The target is an HPt domain-containing protein from Candidatus Competibacteraceae bacterium.

Target sequence: MMKPSEVLNVSQALAAAGDDLMIAEDLLKRFLVILTTAHVDLETARTLSDEEELRYRVHRLCSGGLYLGFEQVGMAARILETHLKNSASPGEIAIAWTELNEAIQAVLEVGEDGLLAQLRDEY

Starting minibinder: SPSIKEQARALIAETERRLAASSSSSDDEEARARRISSIIRRLEAAIRRDDDDAIFVYFDFLKNL

A model of the two together, with the target as the first chain:
Amino acid sequence: MMKPSEVLNVSQALAAAGDDLMIAEDLLKRFLVILTTAHVDLETARTLSDEEELRYRVHRLCSGGLYLGFEQVGMAARILETHLKNSASPGEIAIAWTELNEAIQAVLEVGEDGLLAQLRDEY
Amino acid sequence: SPSIKEQARALIAETERRLAASSSSSDDEEARARRISSIIRRLEAAIRRDDDDAIFVYFDFLKNL
């Protein structure tokens, strides 16, 4: 499984904040709120067959993940987003769905305090 | 319905009005205001370069202050 140091590209997170630690912490906390509810939000959209909401939610994970340095979340979300746009097979979608959820859980397992410690160690 | 860029410009204007109306009573409040202003500038720059990922990140932050 991913090591805690592999879930966040700290240099990228700091760069997104202009190398301001307090801004980096604020942006990270905001994205963690998004990740905390992501599984429920995605499953709800899927259950309701709300394809627009599902693609919107996956797009948010892709954009935030890639920009803030949560690279595995961002990459997994990009793959799932692409499959949804291209009507990929149910098997391809299921694999991408699983990969995204695993990436999110790896971040949540490190948790806010662990991620803040990584930012502070690099600052 | 307004585009994300139009929504972001409106949010910037509203946030700037809120900052202008508030008075700083401590160093911590002044530092927070500076951080918010920095995010506004970064959102403006993201809009100019059409960087959708950056726009989302900074827009979400300002929207949820």
């Amino acid at each position: 499984m991913m090591k805690p140091s592999e879930v966040l590209n700290v240099s990228q997170a700091l760069a997104a904040a202009g190398d301001d630690l307090m801004i980096a912490e604020d942006l990270l906390k905001r994205f963690l709120v998004i990740l905390t509810t992501a599984h429920v939000d995605l499953e709800t959209a899927r259950t309701l067959s709300d394809e627009e909401e599902l693609r919107y939610r996956v797009h948010r994970l892709c954009s935030g993940g890639l920009y803030l340095g949560f690279e595995q979340v961002g990459m997994a979300a990009r793959i799932l987003e692409t499959h949804l746009k291209n009507s990929a097979s149910p098997g391809e979608i299921a694999i991408a769905w699983t990969e995204l959820n695993e990436a999110i859980q790896a971040v949540l397992e490190v948790g806010e305090d662990g991620l803040l410690a990584q930012l502070r160690d690099e600052y | 319905s307004p585009s994300i860029k139009e929504q972001a410009r409106a949010l910037i204007a509203e946030t700037e009005r809120r900052l202008a109306a508030s008075s700083s009573s401590s160093d911590d409040e002044e530092a927070r205001a500076r951080r918010i202003s920095s995010i506004i500038r970064r959102l403006e720059a993201a809009i100019r370069r059409d960087d959708d990922d950056a726009i989302f990140v900074y827009f979400d932050f300002l929207k949820n202050l």

Every structure and every effect on binding described here comes from computation, not experiment.

The first variant, Y58R with F61W, scores far below the starting design and cannot be placed reliably on the target. In binder helix 3, Y58 hydrogen bonds to the target's Y67 and A16 backbone, while F61 rests on target D26 and L27. Added charge or bulk may disrupt this patch, but the changes cannot be separated.

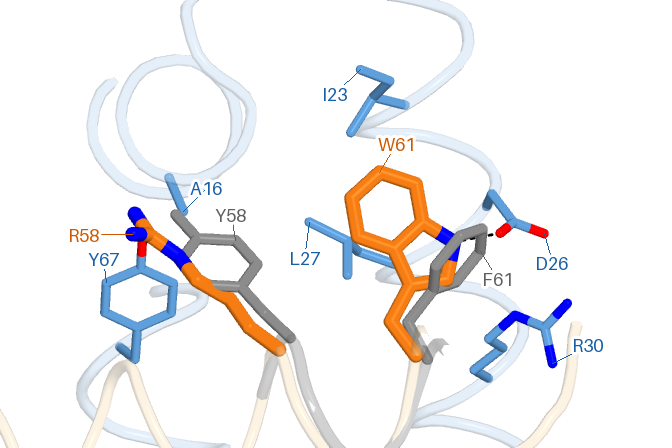
F61W and Y58R near target A16, D26, L27 and Y67, with old side chains gray, new ones orange and target residues blue. These views use one predicted model apiece and draw its polar contacts as dashes; a bond that most other predictions lack is treated as absent in the text.

With D53H and F56W, both in helix 3, predicted binding is improved. H53 keeps the aspartate's hydrogen bond to target S63 and trades packing on Y67 for L66. Where F56 meets only target S63, the larger tryptophan also covers Y56, H59 and R60. Binder R42 gains a hydrogen bond to the target's A17 backbone. Broader coverage plausibly helps, and both changes enter the baseline.

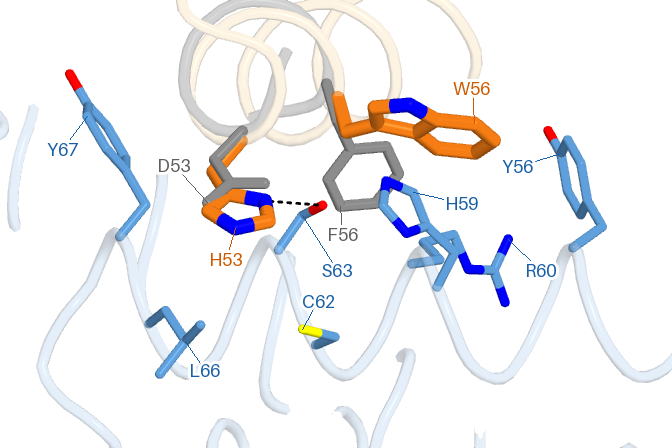
D53H and F56W beside target Y56, H59, R60, S63 and L66.

Combining S3T, H53K and F59Y ranks worse. K53 lies against target S63, L66 and Y67 but lacks the histidine's hydrogen bond to S63, a possible cause. Neither of the other new residues touches the target steadily.

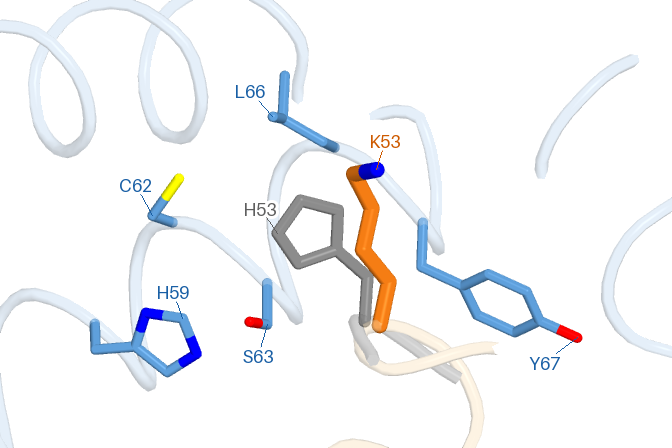
H53K near target S63, L66 and Y67.

R35L, I39V and V57E together greatly reduce predicted binding, leaving no dependable pose. In the baseline, helix 2 supplies a salt bridge from R35 to target D26 and packing from I39 on target I23, while V57 in helix 3 nestles against target L27, Y67 and L68. Losing the bridge or burying a carboxylate could each be costly.

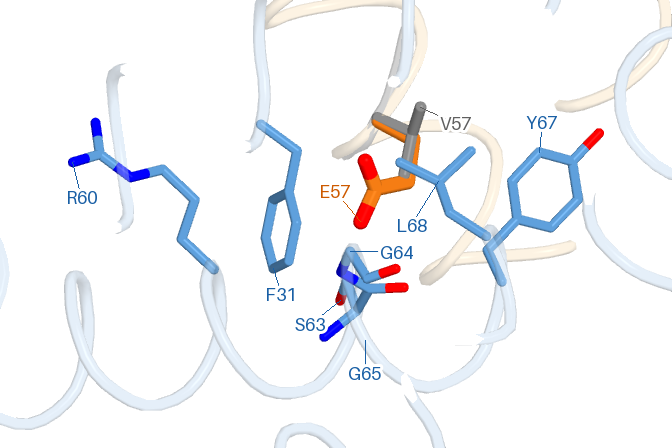
V57E, laid onto the earlier design's pose, near target G64, Y67 and L68.

The variant carrying S38F, Y58L and D60F ranks far worse. F38 in helix 2 reaches target A17, G18 and I23, but binder I39 and R42 lose their contacts there, perhaps crowded out. L58 cannot make the tyrosine's hydrogen bonds, and F60 exchanges a salt bridge with target R60 for packing on I34 and R60.

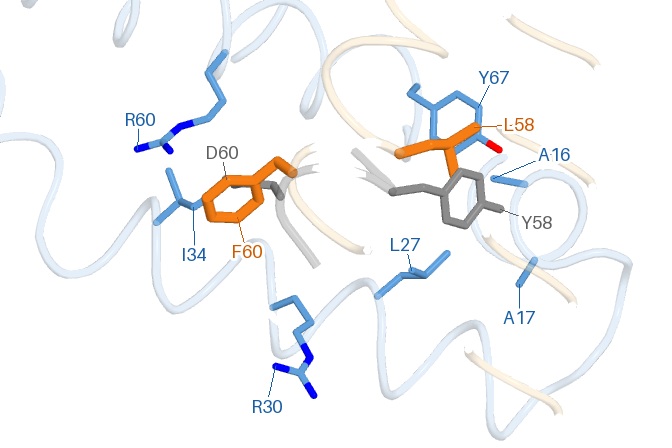
Y58L and D60F among target A16, I34, R60 and Y67.

S38T with N64H scores above the baseline. Like the serine, T38 only grazes target I23. H64, at the end of helix 3, keeps the asparagine's packing on target R30 and adds a hydrogen bond, the most visible explanation, though it is not tested alone. Both changes are kept.

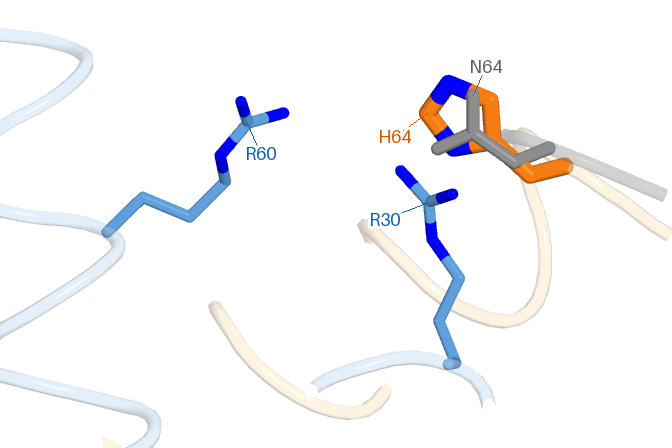
N64H beside target R30 and R60.

Predicted binding is reduced by H53D with Y58L. D53 still hydrogen bonds to target S63 but no longer covers L66, and L58 keeps target L27 while losing Y67. Both smaller side chains give up packing, which may account for the drop.

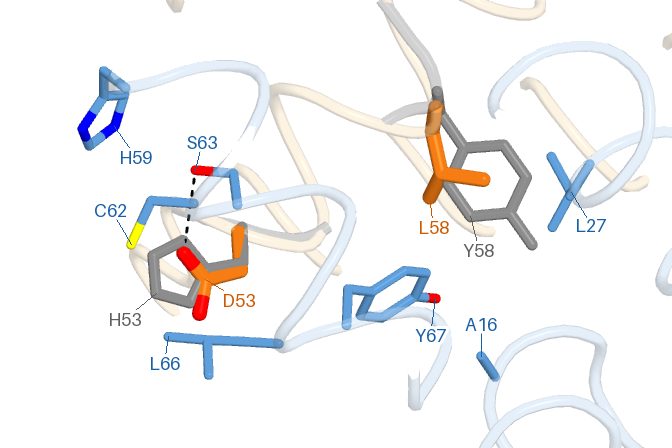
H53D and Y58L near target L27, S63, L66 and Y67.

Pairing H53Y with F61D scores far below the baseline, and the binder's placement becomes uncertain. F61 normally lies across target D26, L27 and R30, so aspartate would remove a ring and bring like charges together. Tyrosine may also be too large for the histidine's site by target S63.

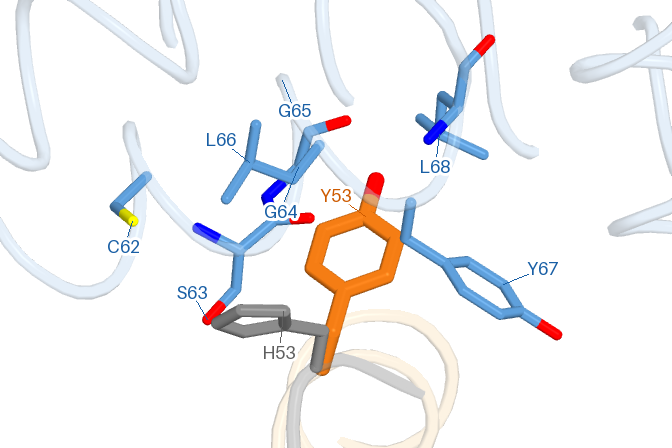
H53Y, laid onto the earlier design's pose, near target S63, L66 and Y67.

D52N, H53E and D60A rank far worse, with no trustworthy complex. They alter the helix 3 hydrogen bonds from D52 to target H59 and from H53 to target S63, and remove D60's salt bridges with target R30 and R60. Which matters most is unresolved.

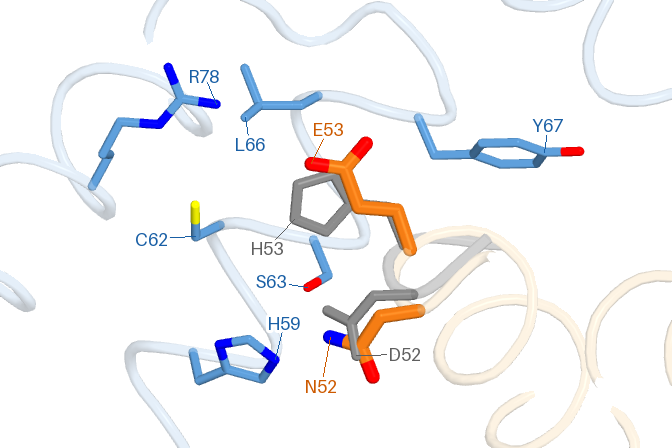
H53E and D52N near target H59, S63 and L66.

For D52F with V57D, predicted binding falls sharply and no convincing pose emerges. Phenylalanine cannot keep the hydrogen bond to target H59. Aspartate, like the earlier glutamate at binder position 57, would press a charge against the target's nonpolar L27 and L68.

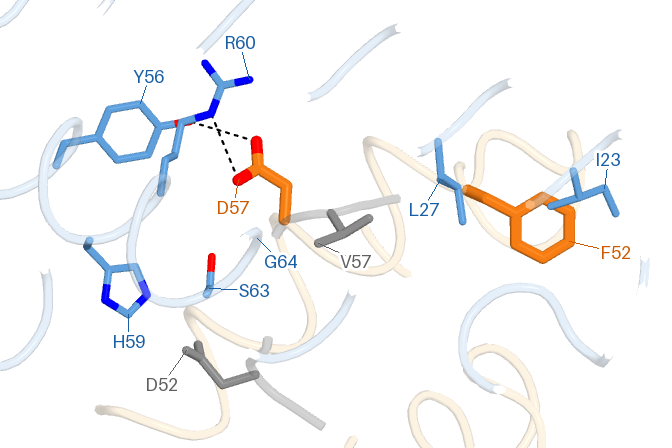
V57D and D52F near target L27, Y56, H59 and S63.

Replacing two helix 2 arginines, through R35M and R42Q, ranks far worse. M35 merely brushes target D26, with no salt bridge, and Q42 loses the hydrogen bond to the target's A17 backbone. Binder D60 also parts from target R30, suggesting effects beyond helix 2.

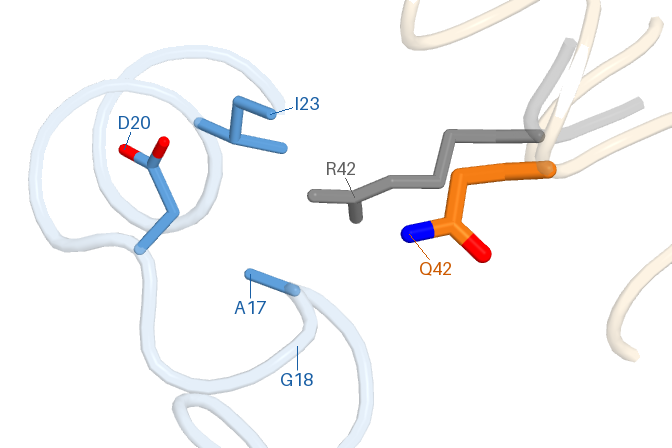
R42Q near target A17, G18, D20 and I23.

H53D, W56F and V57L score far below the baseline. D53 trades target L66 for Y67, while F56 loses the tryptophan's packing on target Y56 and R60 and its hydrogen bond to H59. L57 touches the same residues as valine, although its extra bulk may fit less well.

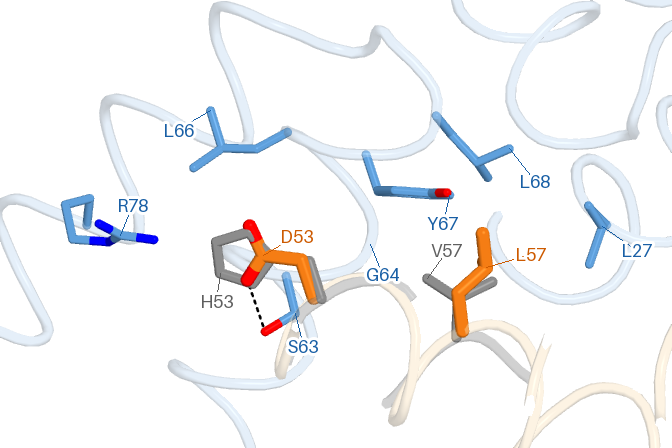
H53D and V57L among target L27, S63, L66, Y67 and L68.

With R42G and F59W, predicted binding is essentially unchanged. Glycine drops the bond to the target's A17 backbone, W59 only skims target Y56, as F59 does, and binder R49 gains a hydrogen bond to target Y67. R42 thus looks dispensable, which points toward R35M in the earlier double arginine replacement.

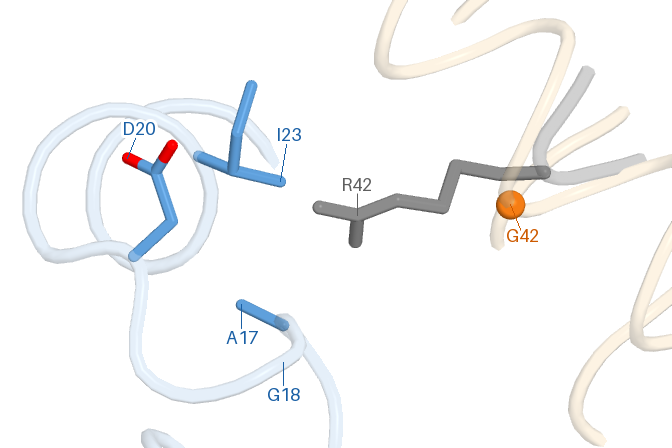
R42G near target A17, G18, D20 and I23.

S22A, A33L and W56Q rank level with the baseline, which stays. Binder positions 22 and 33 lie off the interface. Q56 still packs on target Y56, R60 and S63, and hydrogen bonds to Y56 instead of H59, so a polar side chain with enough reach can apparently stand in for tryptophan.

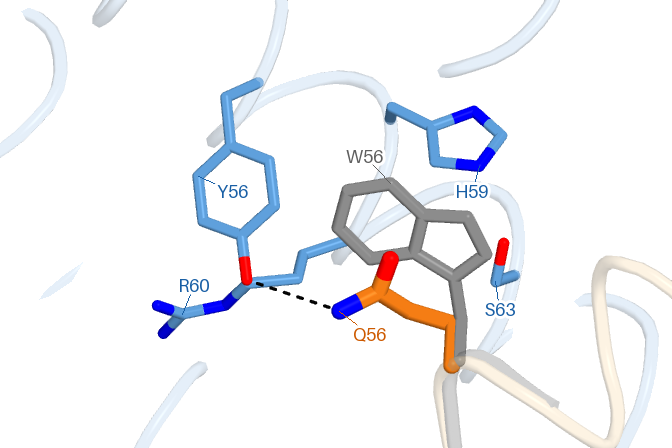
W56Q among target Y56, H59, R60 and S63.

The variant with L11V, S24P and L65A ranks better and becomes the baseline. None of these positions, in helix 1, a loop and the C-terminus respectively, touches the target steadily. Binder S1 gains a hydrogen bond to target E52, R35 adds target M22, and D60 gains target I34 while losing its salt bridges. The contacts do not clearly explain the gain, which may reflect a subtle shift in the fold.

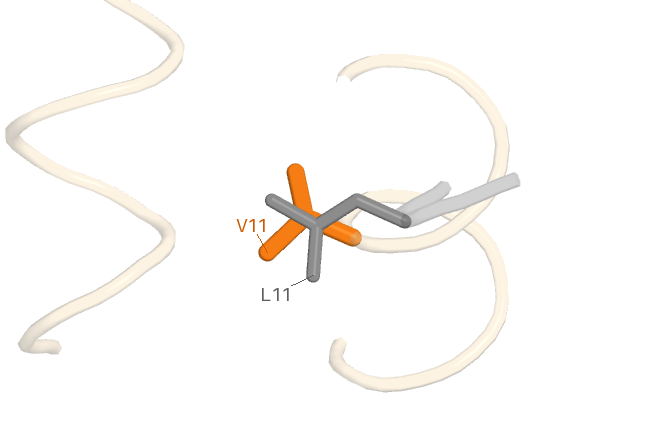
L11V, with no target residue close enough to be drawn.

S23R with Y58D leaves predicted binding about the same. R23 sits in a loop off the interface. D58 loses target Y67 and the hydrogen bond to the A16 backbone, and scarcely reaches L27. Binder R42 moves its bond to that backbone, possibly compensating. The tyrosine is evidently not essential here.

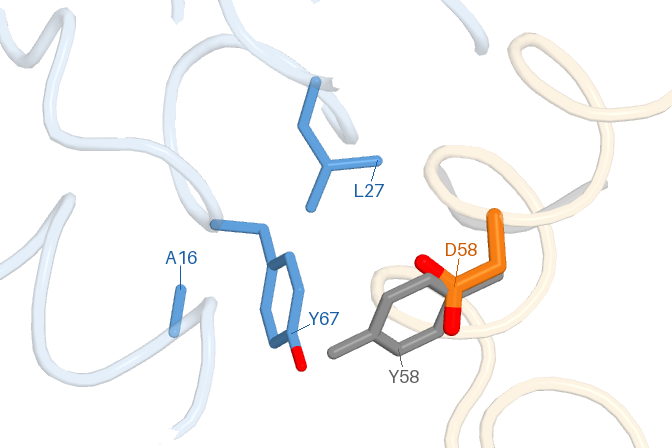
Y58D near target A16, L27 and Y67.

R42K and V57I score below the baseline. K42 packs on target A17 without the hydrogen bond, and I57 leaves target L27 for S63 and G64 while keeping Y67 and L68. Since glycine is tolerated at binder position 42, the larger residue at 57 is the likelier cause.

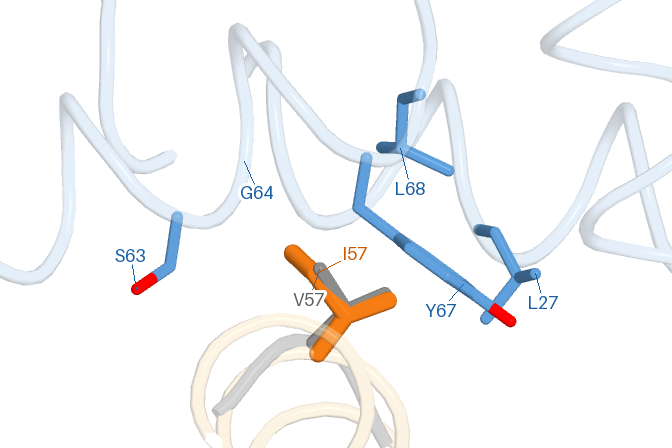
V57I among target L27, S63, G64, Y67 and L68.

Q7R, A10L and A33L make no appreciable difference to the ranking. R7 in helix 1 stays at the fringe of target Y56, like the glutamine, and neither leucine engages the target.

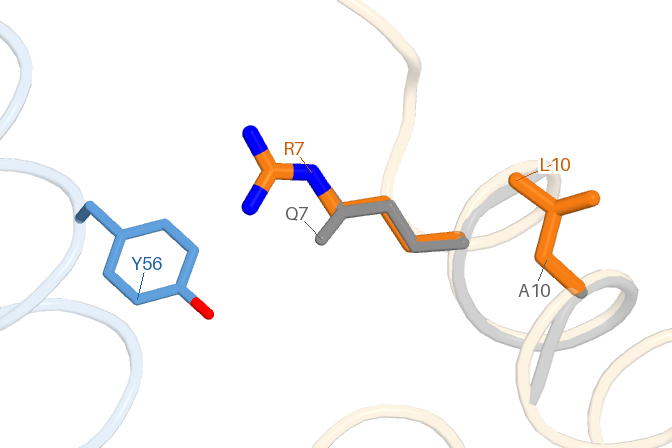
Q7R and A10L, shown with target Y56.

S1D, F59W and F61Y score about level with the baseline. D1 replaces a hydrogen bond to target E52 with a like-charge approach, and W59 remains peripheral. Y61 keeps packing on target D26 and L27, loses R30 and adds a hydrogen bond to D26. Gains and losses may cancel.

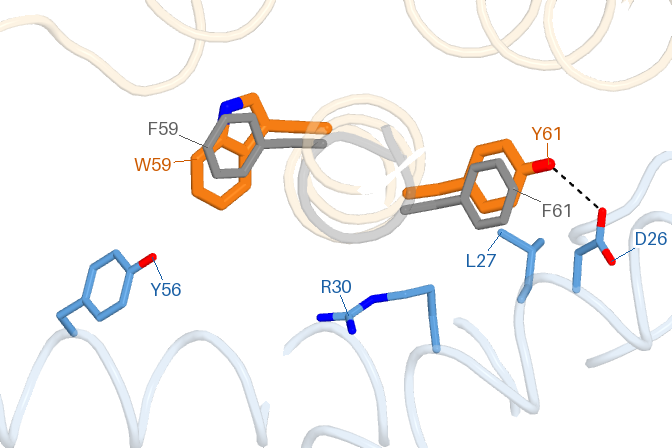
F61Y and F59W near target D26, L27, R30 and Y56.

The best design carries L11V, S24P, S38T, D53H, F56W, N64H and L65A. It ranks far better than the start, with a confidently predicted interface.

Final sequence: SPSIKEQARAVIAETERRLAASSPSSDDEEARARRISTIIRRLEAAIRRDDDHAIWVYFDFLKHA

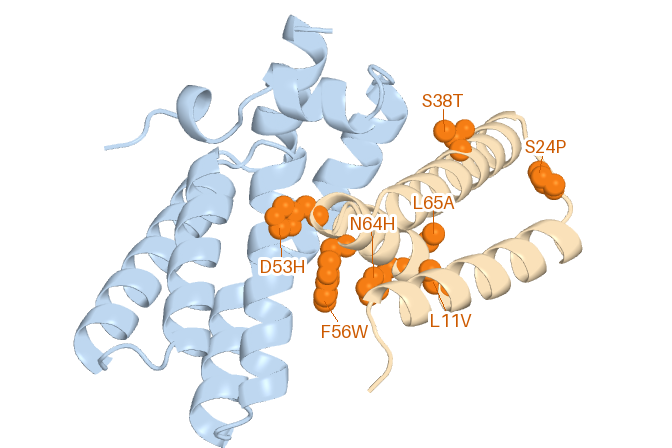
The final complex, with the target pale blue, the binder pale orange and side chains that differ from the start as orange spheres.

The predictions favor a binder whose helix 3 carries the interface, although every position is judged from combined changes. At its center they prefer a small hydrophobic residue, V57, against target L27, Y67 and L68, beside phenylalanine or tyrosine at binder position 61 over target D26 and L27. They favor H53 for target S63 and L66, tryptophan or glutamine at binder position 56 to span target Y56, R60 and S63, and H64 against target R30. On helix 2, R35 appears important as the partner of target D26.

Binder positions 42 and 59 look permissive, and position 58 accepts aspartate, though variants with leucine or arginine there score lower. D52 and D60 are worth keeping as a precaution, even though D60's salt bridges appear optional. The predictions argue against charge or extra bulk at binder position 57, an acid at 61, replacing H53, and removing the positive charge at 35.